Redesigning a minibinder against an Alba-like protein from Nematocida ausubeli

The binder covered a surface formed by the target's N-terminal helix and parts of two later helices, where a hydrophobic patch lay among polar and charged side chains. The target was the DNA/RNA-binding protein Alba-like domain-containing protein of Nematocida ausubeli, possibly a single domain of it, and the binder had 69 residues. All structures and changes in binding described here were computed, not measured.

Target sequence: MKSTSYWLLQSILEEIAGDKKSLFAFGASIGTKIAEEMALKALPEETVSLVCYTSQVLDEYFECTLQTAQENGEVHIRINEELPADRLADKAEIIAGIITAVVGRVQNKRVRAKTYGAQAKIVVTE

Starting binder: RRYRLPENADEYDPSDPEDREDRDVNLRRSRLFFGSAGELRAFLARLPPEKRARFALLARWFQEAEDAA

A model of the two together, with the target as the first chain:
Amino acid sequence: MKSTSYWLLQSILEEIAGDKKSLFAFGASIGTKIAEEMALKALPEETVSLVCYTSQVLDEYFECTLQTAQENGEVHIRINEELPADRLADKAEIIAGIITAVVGRVQNKRVRAKTYGAQAKIVVTE
Amino acid sequence: RRYRLPENADEYDPSDPEDREDRDVNLRRSRLFFGSAGELRAFLARLPPEKRARFALLARWFQEAEDAA
Repeated sequence: MKSTSYWLLQSILEEIAGDKKSLFAFGASIGTKIAEEMALKALPEETVSLVCYTSQVLDEYFECTLQTAQENGEVHIRINEELPADRLADKAEIIAGIITAVVGRVQNKRVRAKTYGAQAKIVVTE
Repeated sequence: RRYRLPENADEYDPSDPEDREDRDVNLRRSRLFFGSAGELRAFLARLPPEKRARFALLARWFQEAEDAA
């Protein structure tokens, strides 16, 4: 059984399918709101730790099964859901927008969240 | 824990604290997407009827919360 936010996100993906700019912007918009909720608690001070923590929050909010790995100061995030490849690529773009907004809102700094849609993957660098 | 969204009003028991928490979290999470019950209704109207039905209880909760404010 999936939550409301999972189904709402799926419906939004159908509306803006394939439009990377709109997908990223939508992610940034909701990411700002998520960051405001996250800031009600103590948050990791290290950017890499904040990105990893954000991935856990996204799994909680959207039930998107995310696997994270830290490599050479980067965070690699892979989406392990059973969805069509184009849907996974679109979701990766939204997640990139969310992470960028969370780091920007919480730490007032920019990170680069590059998407690899064919691999359902995001790589986040400082 | 995954917070449930019941498909039927009969599945929601307001006297059950766990059901009340599920309602509150689902309502709070929907506010990531919509600023008002009107915005939610407008979005739902664009969906096919079978998909719209999934959100019937959420739409009621959103309107109730807005009316109580």

Each variant was made from the best design so far, the incumbent, and compared with it. Changes always refer to the binder.

1. The first variant was N26→S/L32→Q/F55→Y. In helix 1, N26 had hydrogen-bonded to target T4, and L32 had lain against target K33, I34, Y61 and F62. In helix 3, F55 had covered target T4, W7 and L8. The variant scored above the starting design and became the incumbent. S26 only grazed T4, while Q32 stayed against K33 and hydrogen-bonded to target E37 and Y61. Y55 still covered W7 and L8, adding hydrogen bonds to their backbone and to target S11. Polar groups probably suited these edges of the patch, although no one change could be credited.

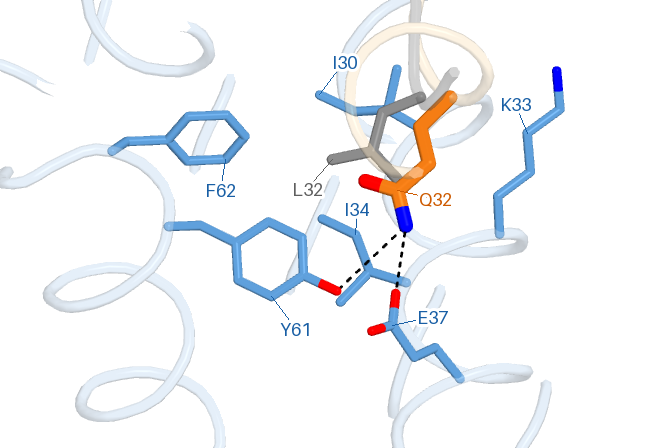
L32→Q near target K33, I34, E37 and Y61, with the old side chain gray, the new one orange and target residues blue. Here and below, any dashes link polar atoms that lie close in one sampled model; a bond that most other predictions lack is treated as absent in the text.

2. In F33→W/K51→L/Y55→T, the helix 1 residue F33 had nestled among target L8, I12, F26 and F62, K51 had paired with target E14, and Y55 had bonded to the N-terminal helix. Predicted affinity decreased sharply, and no reliable pose emerged. Tryptophan may have been too large for the pocket, and threonine too short to replace tyrosine.

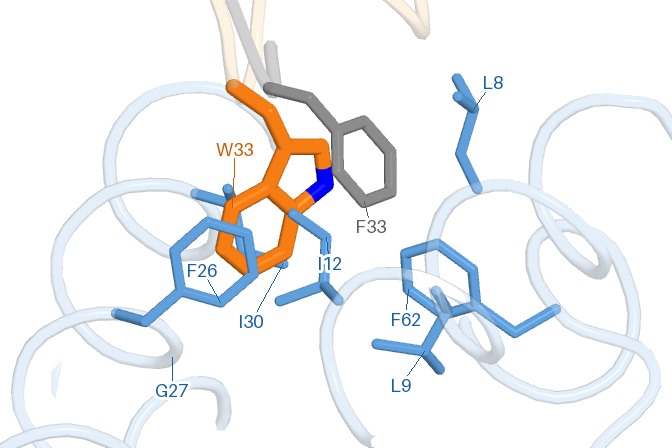
F33→W, overlaid on the incumbent's pose, among target L8, L9, I12, F26 and F62.

3. The variant Y3→R/S26→F/Y55→R replaced two residues that brushed target T4, together with the tyrosine on target W7 and L8. It ranked about level with the incumbent, which was retained. The binder was modelled in a different pose, with F26 against target L13, I16 and A17 and neither arginine in steady contact. The tie therefore said little about what the original pose could tolerate.

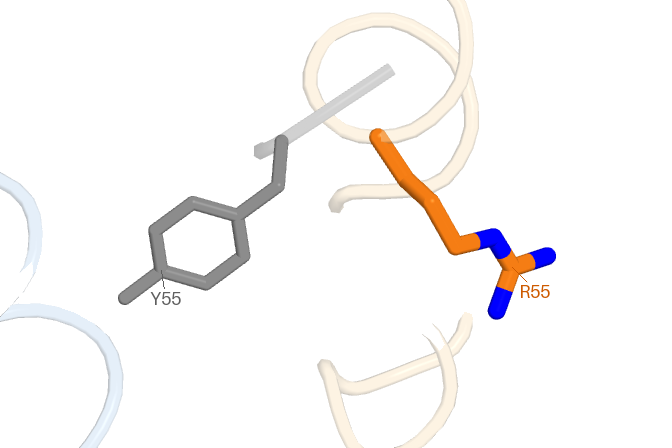
Y55→R, with the earlier binder overlaid on the new pose and no target residue close enough to draw.

4. Next came S30→V/P48→S/K51→G. S30 in helix 1 had grazed target T4 and L8, the loop residue P48 had no steady partner, and K51 had formed a salt bridge with target E14. Predicted affinity increased, and all three changes were kept. V30 rested on L8, while S48 and G51 made no lasting contact. Binder L47 reached target E15, and Q32 lost its bond to target Y61. Valine plausibly suited the leucine better than serine had, and the E14 bridge appeared dispensable.

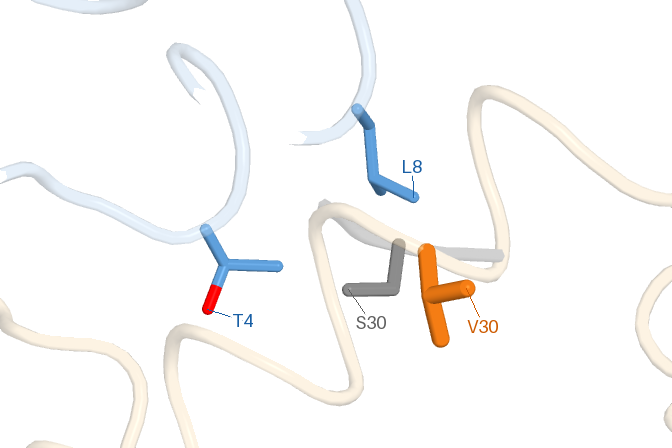
S30→V beside target T4 and L8.

5. In Y3→H/E50→R, Y3 had skimmed target K2, S3 and T4, and E50 in helix 3 had no steady contact. The variant ranked higher and took over as incumbent. H3 remained marginal and R50 found no partner, although binder R29 now touched T4. These contacts did not clearly explain the gain.

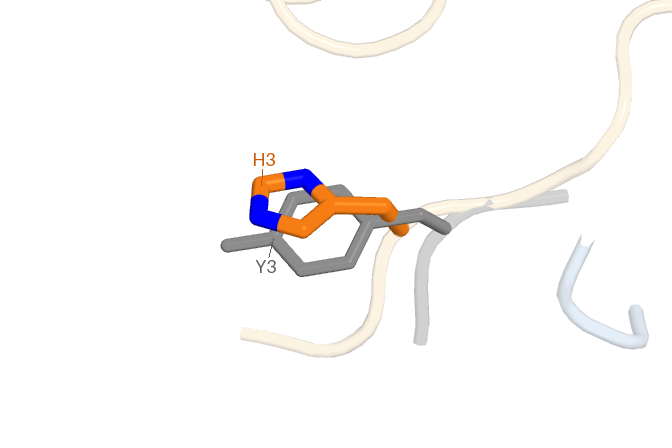
Y3→H, with no target residue close enough to draw.

6. The pair V30→M/Y55→I altered two residues that lay on target L8, the tyrosine also bonding to target S11 and the nearby backbone. This variant scored far below the incumbent and could not be placed with confidence. Isoleucine lacked both ring and hydroxyl, and the longer methionine may have crowded L8.

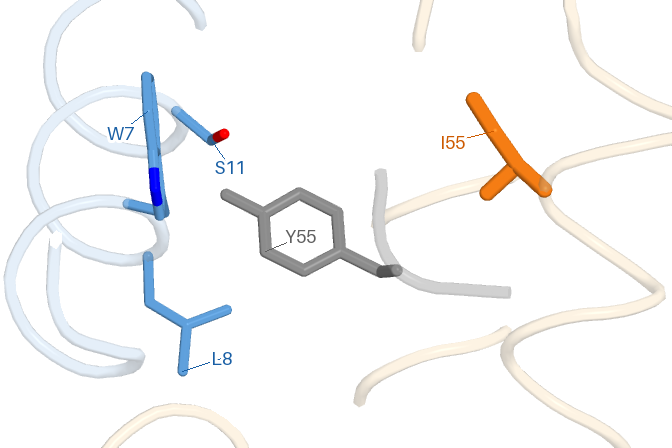
Y55→I, overlaid on the incumbent's pose, near target W7, L8 and S11.

7. The variant R29→F/F33→N/Y55→K changed three interface residues. R29 in helix 1 had touched target T4 and Y61 and paired with target E37, F33 had filled the hydrophobic pocket, and Y55 had covered target W7 and L8. Together the changes were predicted to destabilize the complex severely, leaving its geometry uncertain. A small amide probably suited the greasy pocket poorly, but the lost salt bridge and tyrosine could also have been responsible.

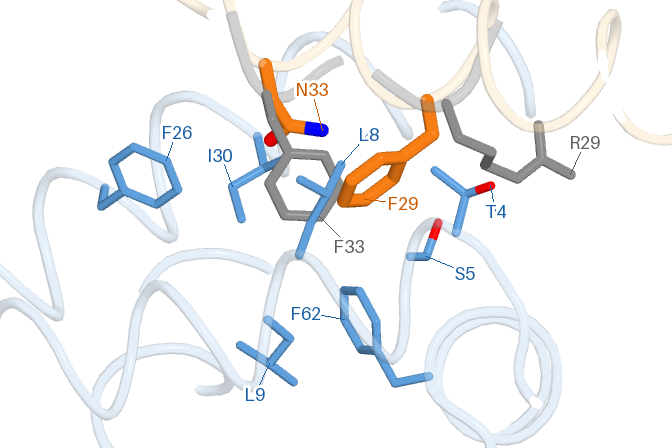
F33→N and R29→F, overlaid on the incumbent's pose, near target T4, L8, F26, I30 and F62.

8. In R4→Q/R54→G/Y55→H, the loop residue R4 had touched target M1, while R54 and Y55 had both leaned on target W7. The variant ranked much lower, with no dependable pose. Glycine left no side chain to cover W7 and may have loosened helix 3. Histidine, though aromatic, was probably too short to reproduce the tyrosine's hydrogen bonds.

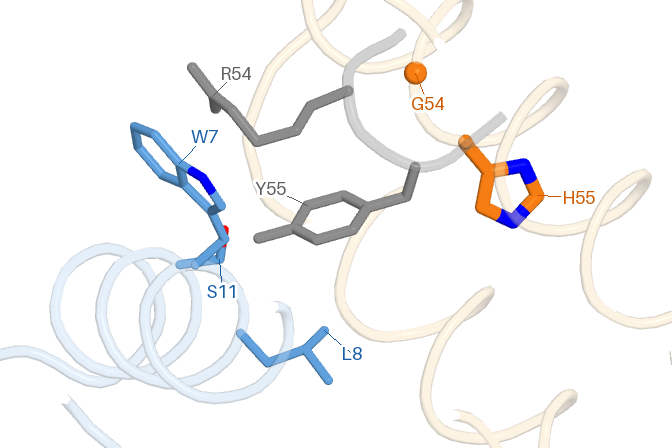
Y55→H and R54→G, overlaid on the incumbent's pose, near target W7, L8 and S11.

9. The changes S26→Q/Q32→Y enlarged two residues of helix 1. S26 by now hydrogen-bonded to target T4, and Q32 touched target K33 and bonded to target E37. Predicted affinity decreased, so the incumbent stood. Y32 kept those contacts and spread onto target I34, Y61 and F62, while Q26 bonded to the backbone of target S5. However, binder L5 lost its backbone pairing with target K2 and its packing on T4 and W7. The disturbance to this loop may have outweighed the broader contact.

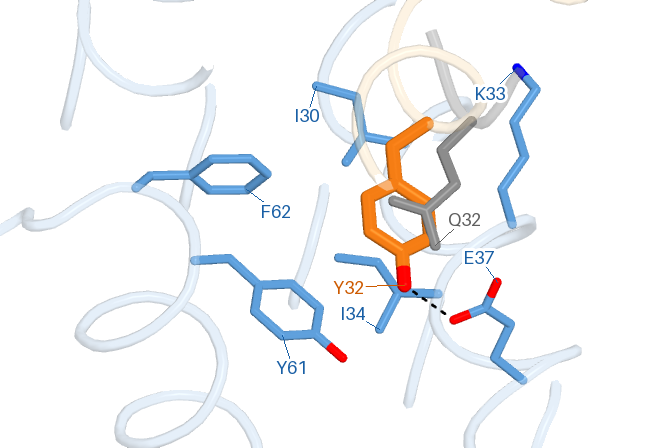
Q32→Y among target K33, I34, E37, Y61 and F62.

10. In S26→Y/L47→K, S26 had bonded to target T4, and L47, in the loop after helix 2, had rested on target S11. The variant fell far below the incumbent in score and yielded no trustworthy pose. A ring may not have fitted beside T4, consistent with the move seen with phenylalanine at 26, but the new lysine could also have done the damage.

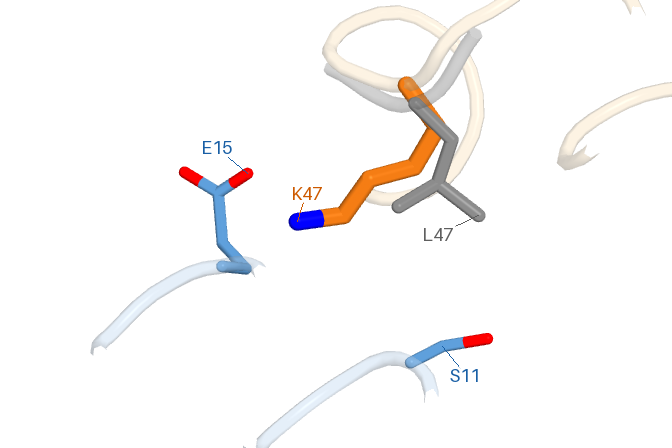
L47→K, overlaid on the incumbent's pose, near target S11 and E15.

11. The variant Q32→F/R46→I/A65→D replaced the glutamine bonded to target E37, a helix 2 arginine paired with target E15, and an alanine with no steady contact. Predicted affinity dropped steeply, and the binder's position was unresolved. Neither phenylalanine nor isoleucine could bond to a glutamate, which may account for the result.

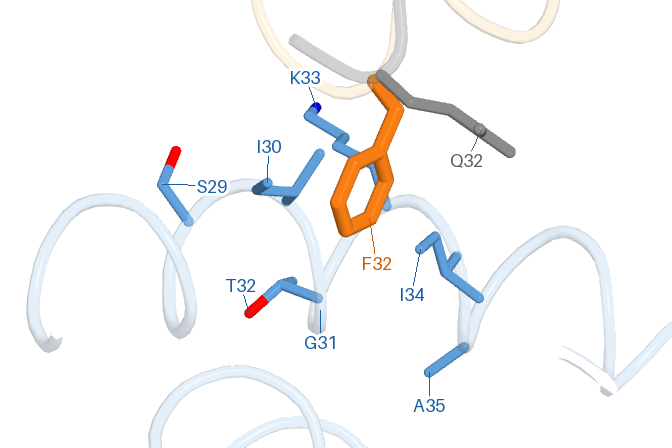
Q32→F, overlaid on the incumbent's pose, near target I30, K33 and I34.

12. In R2→V/L47→V/Y55→M, R2 had formed a salt bridge with target E63, and L47 and Y55 had both met target S11. The variant ranked far lower and had no well-defined pose. Methionine could offer hydrophobic bulk but not tyrosine's hydrogen bonds, a plausible cause that could not be separated from the two valines.

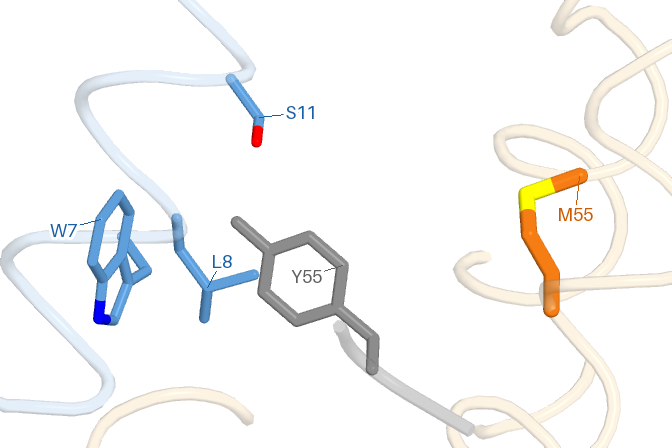
Y55→M, overlaid on the incumbent's pose, near target W7, L8 and S11.

13. The changes Q32→K/R54→Y/L58→Y affected residues that had, respectively, contacted target K33 and E37, leaned on target W7 and grazed target T4. They were predicted to destabilize the complex greatly, and no pose was convincing. Lysine might have paired with E37 but would also have faced the like charge of K33. The added rings may also have crowded the target's N-terminal helix.

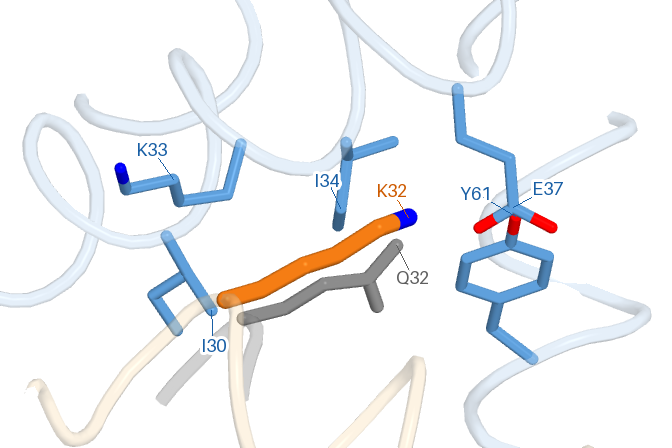
Q32→K, overlaid on the incumbent's pose, near target K33, E37 and Y61.

14. In L40→W/F62→Y, neither L40 in helix 2 nor the binder's F62 in helix 3 had made steady contact with the target. The variant scored above the incumbent and replaced it. W40 only brushed target L8, and Y62 found no partner. Binder F43 gained contact with L8 as V30 lost it, R29 reached target S5, and L47 left target S11. The benefit may have come indirectly, from repacking within the binder.

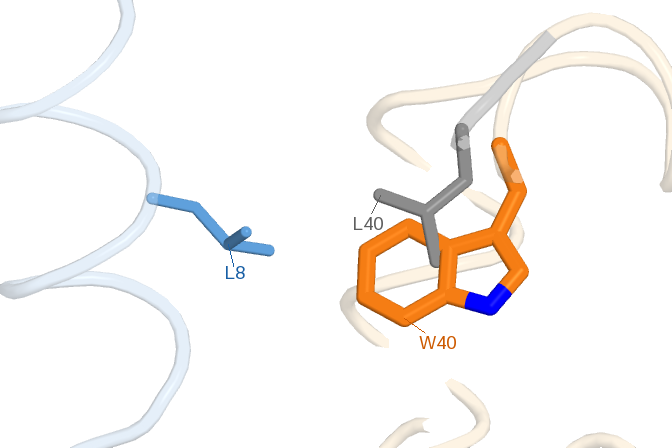
L40→W near target L8.

15. The pair R29→A/Q32→S shortened two residues that bonded to target E37. R29 had also lain along target T4, S5 and Y61, and Q32 along target K33. Predicted affinity decreased greatly, and no reliable pose remained. The short replacements probably could neither reach the glutamate nor cover its surroundings.

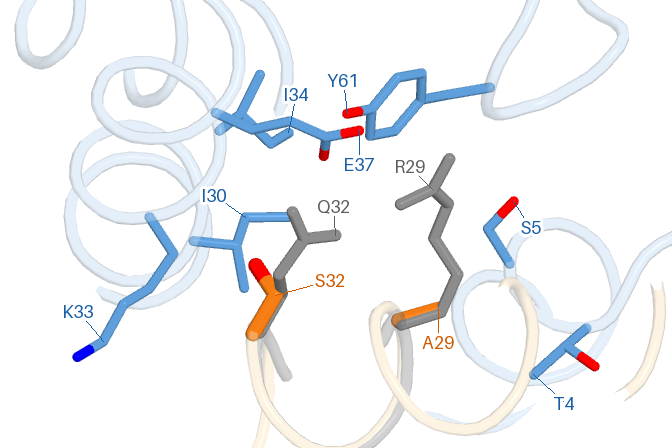
R29→A and Q32→S, overlaid on the incumbent's pose, near target T4, K33, E37 and Y61.

16. In R2→V/R54→Q, R2 had paired with target E63 and R54 had rested on target W7. The ranking was essentially unchanged, and the incumbent stayed. V2 touched target S3 and E63, and Q54 still lay on W7. Neither positive charge seemed essential, which suggested that the loss in variant 12 arose at positions 47 or 55.

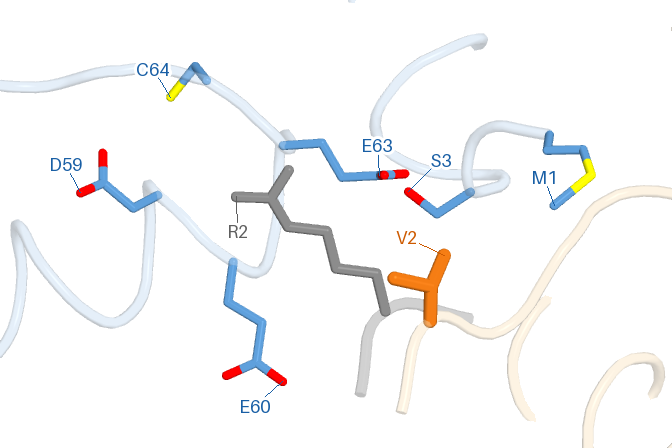
R2→V near target M1, S3, E60 and E63.

17. The variant E11→L/R29→E replaced a loop glutamate that skimmed target M1 and the arginine that paired with target E37. It scored far below the incumbent, without a credible pose. The charge reversal probably turned attraction to E37 into repulsion, although the leucine was not tested separately.

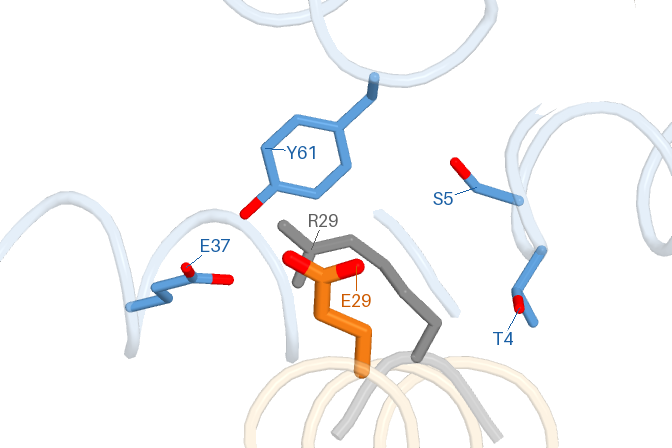
R29→E, overlaid on the incumbent's pose, near target T4, S5, E37 and Y61.

The best design was variant 14, which also carried the changes from variants 1, 4 and 5. It ranked far above the starting binder, and its interface was predicted with confidence.

Final binder: RRHRLPENADEYDPSDPEDREDRDVSLRRVRQFFGSAGEWRAFLARLSPRGRARYALLARWYQEAEDAA

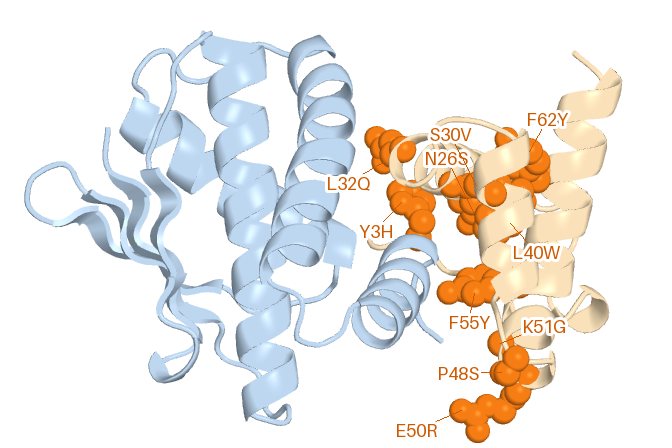
The final complex, with the target pale blue, the binder pale orange and side chains that differ from the start shown as orange spheres.

The predictions favored a hydrophobic center with polar edges, though changes always came in groups and single-residue preferences remain inferences. Binder F33 filled the pocket formed by target L8, L9, I12, F26, I30 and F62, with F34 and F43 also covering L8. Tyrosine at 55 combined a ring on target W7 and L8 with hydrogen bonds to S11 and the backbone. Target E37 was met by arginines at 28 and 29 and glutamine at 32. A small polar residue at 26 suited target T4, while L5 held the target's N-terminus. Position 54 covered W7 with either arginine or glutamine, and the salt bridges to target E14 and E63 appeared optional.

The predictions argued against replacing R29, F33 or Y55: every such variant ranked far lower, except one that shifted to a different pose. They also discouraged bulky residues at 26, and aromatic, positively charged or very short ones at 32.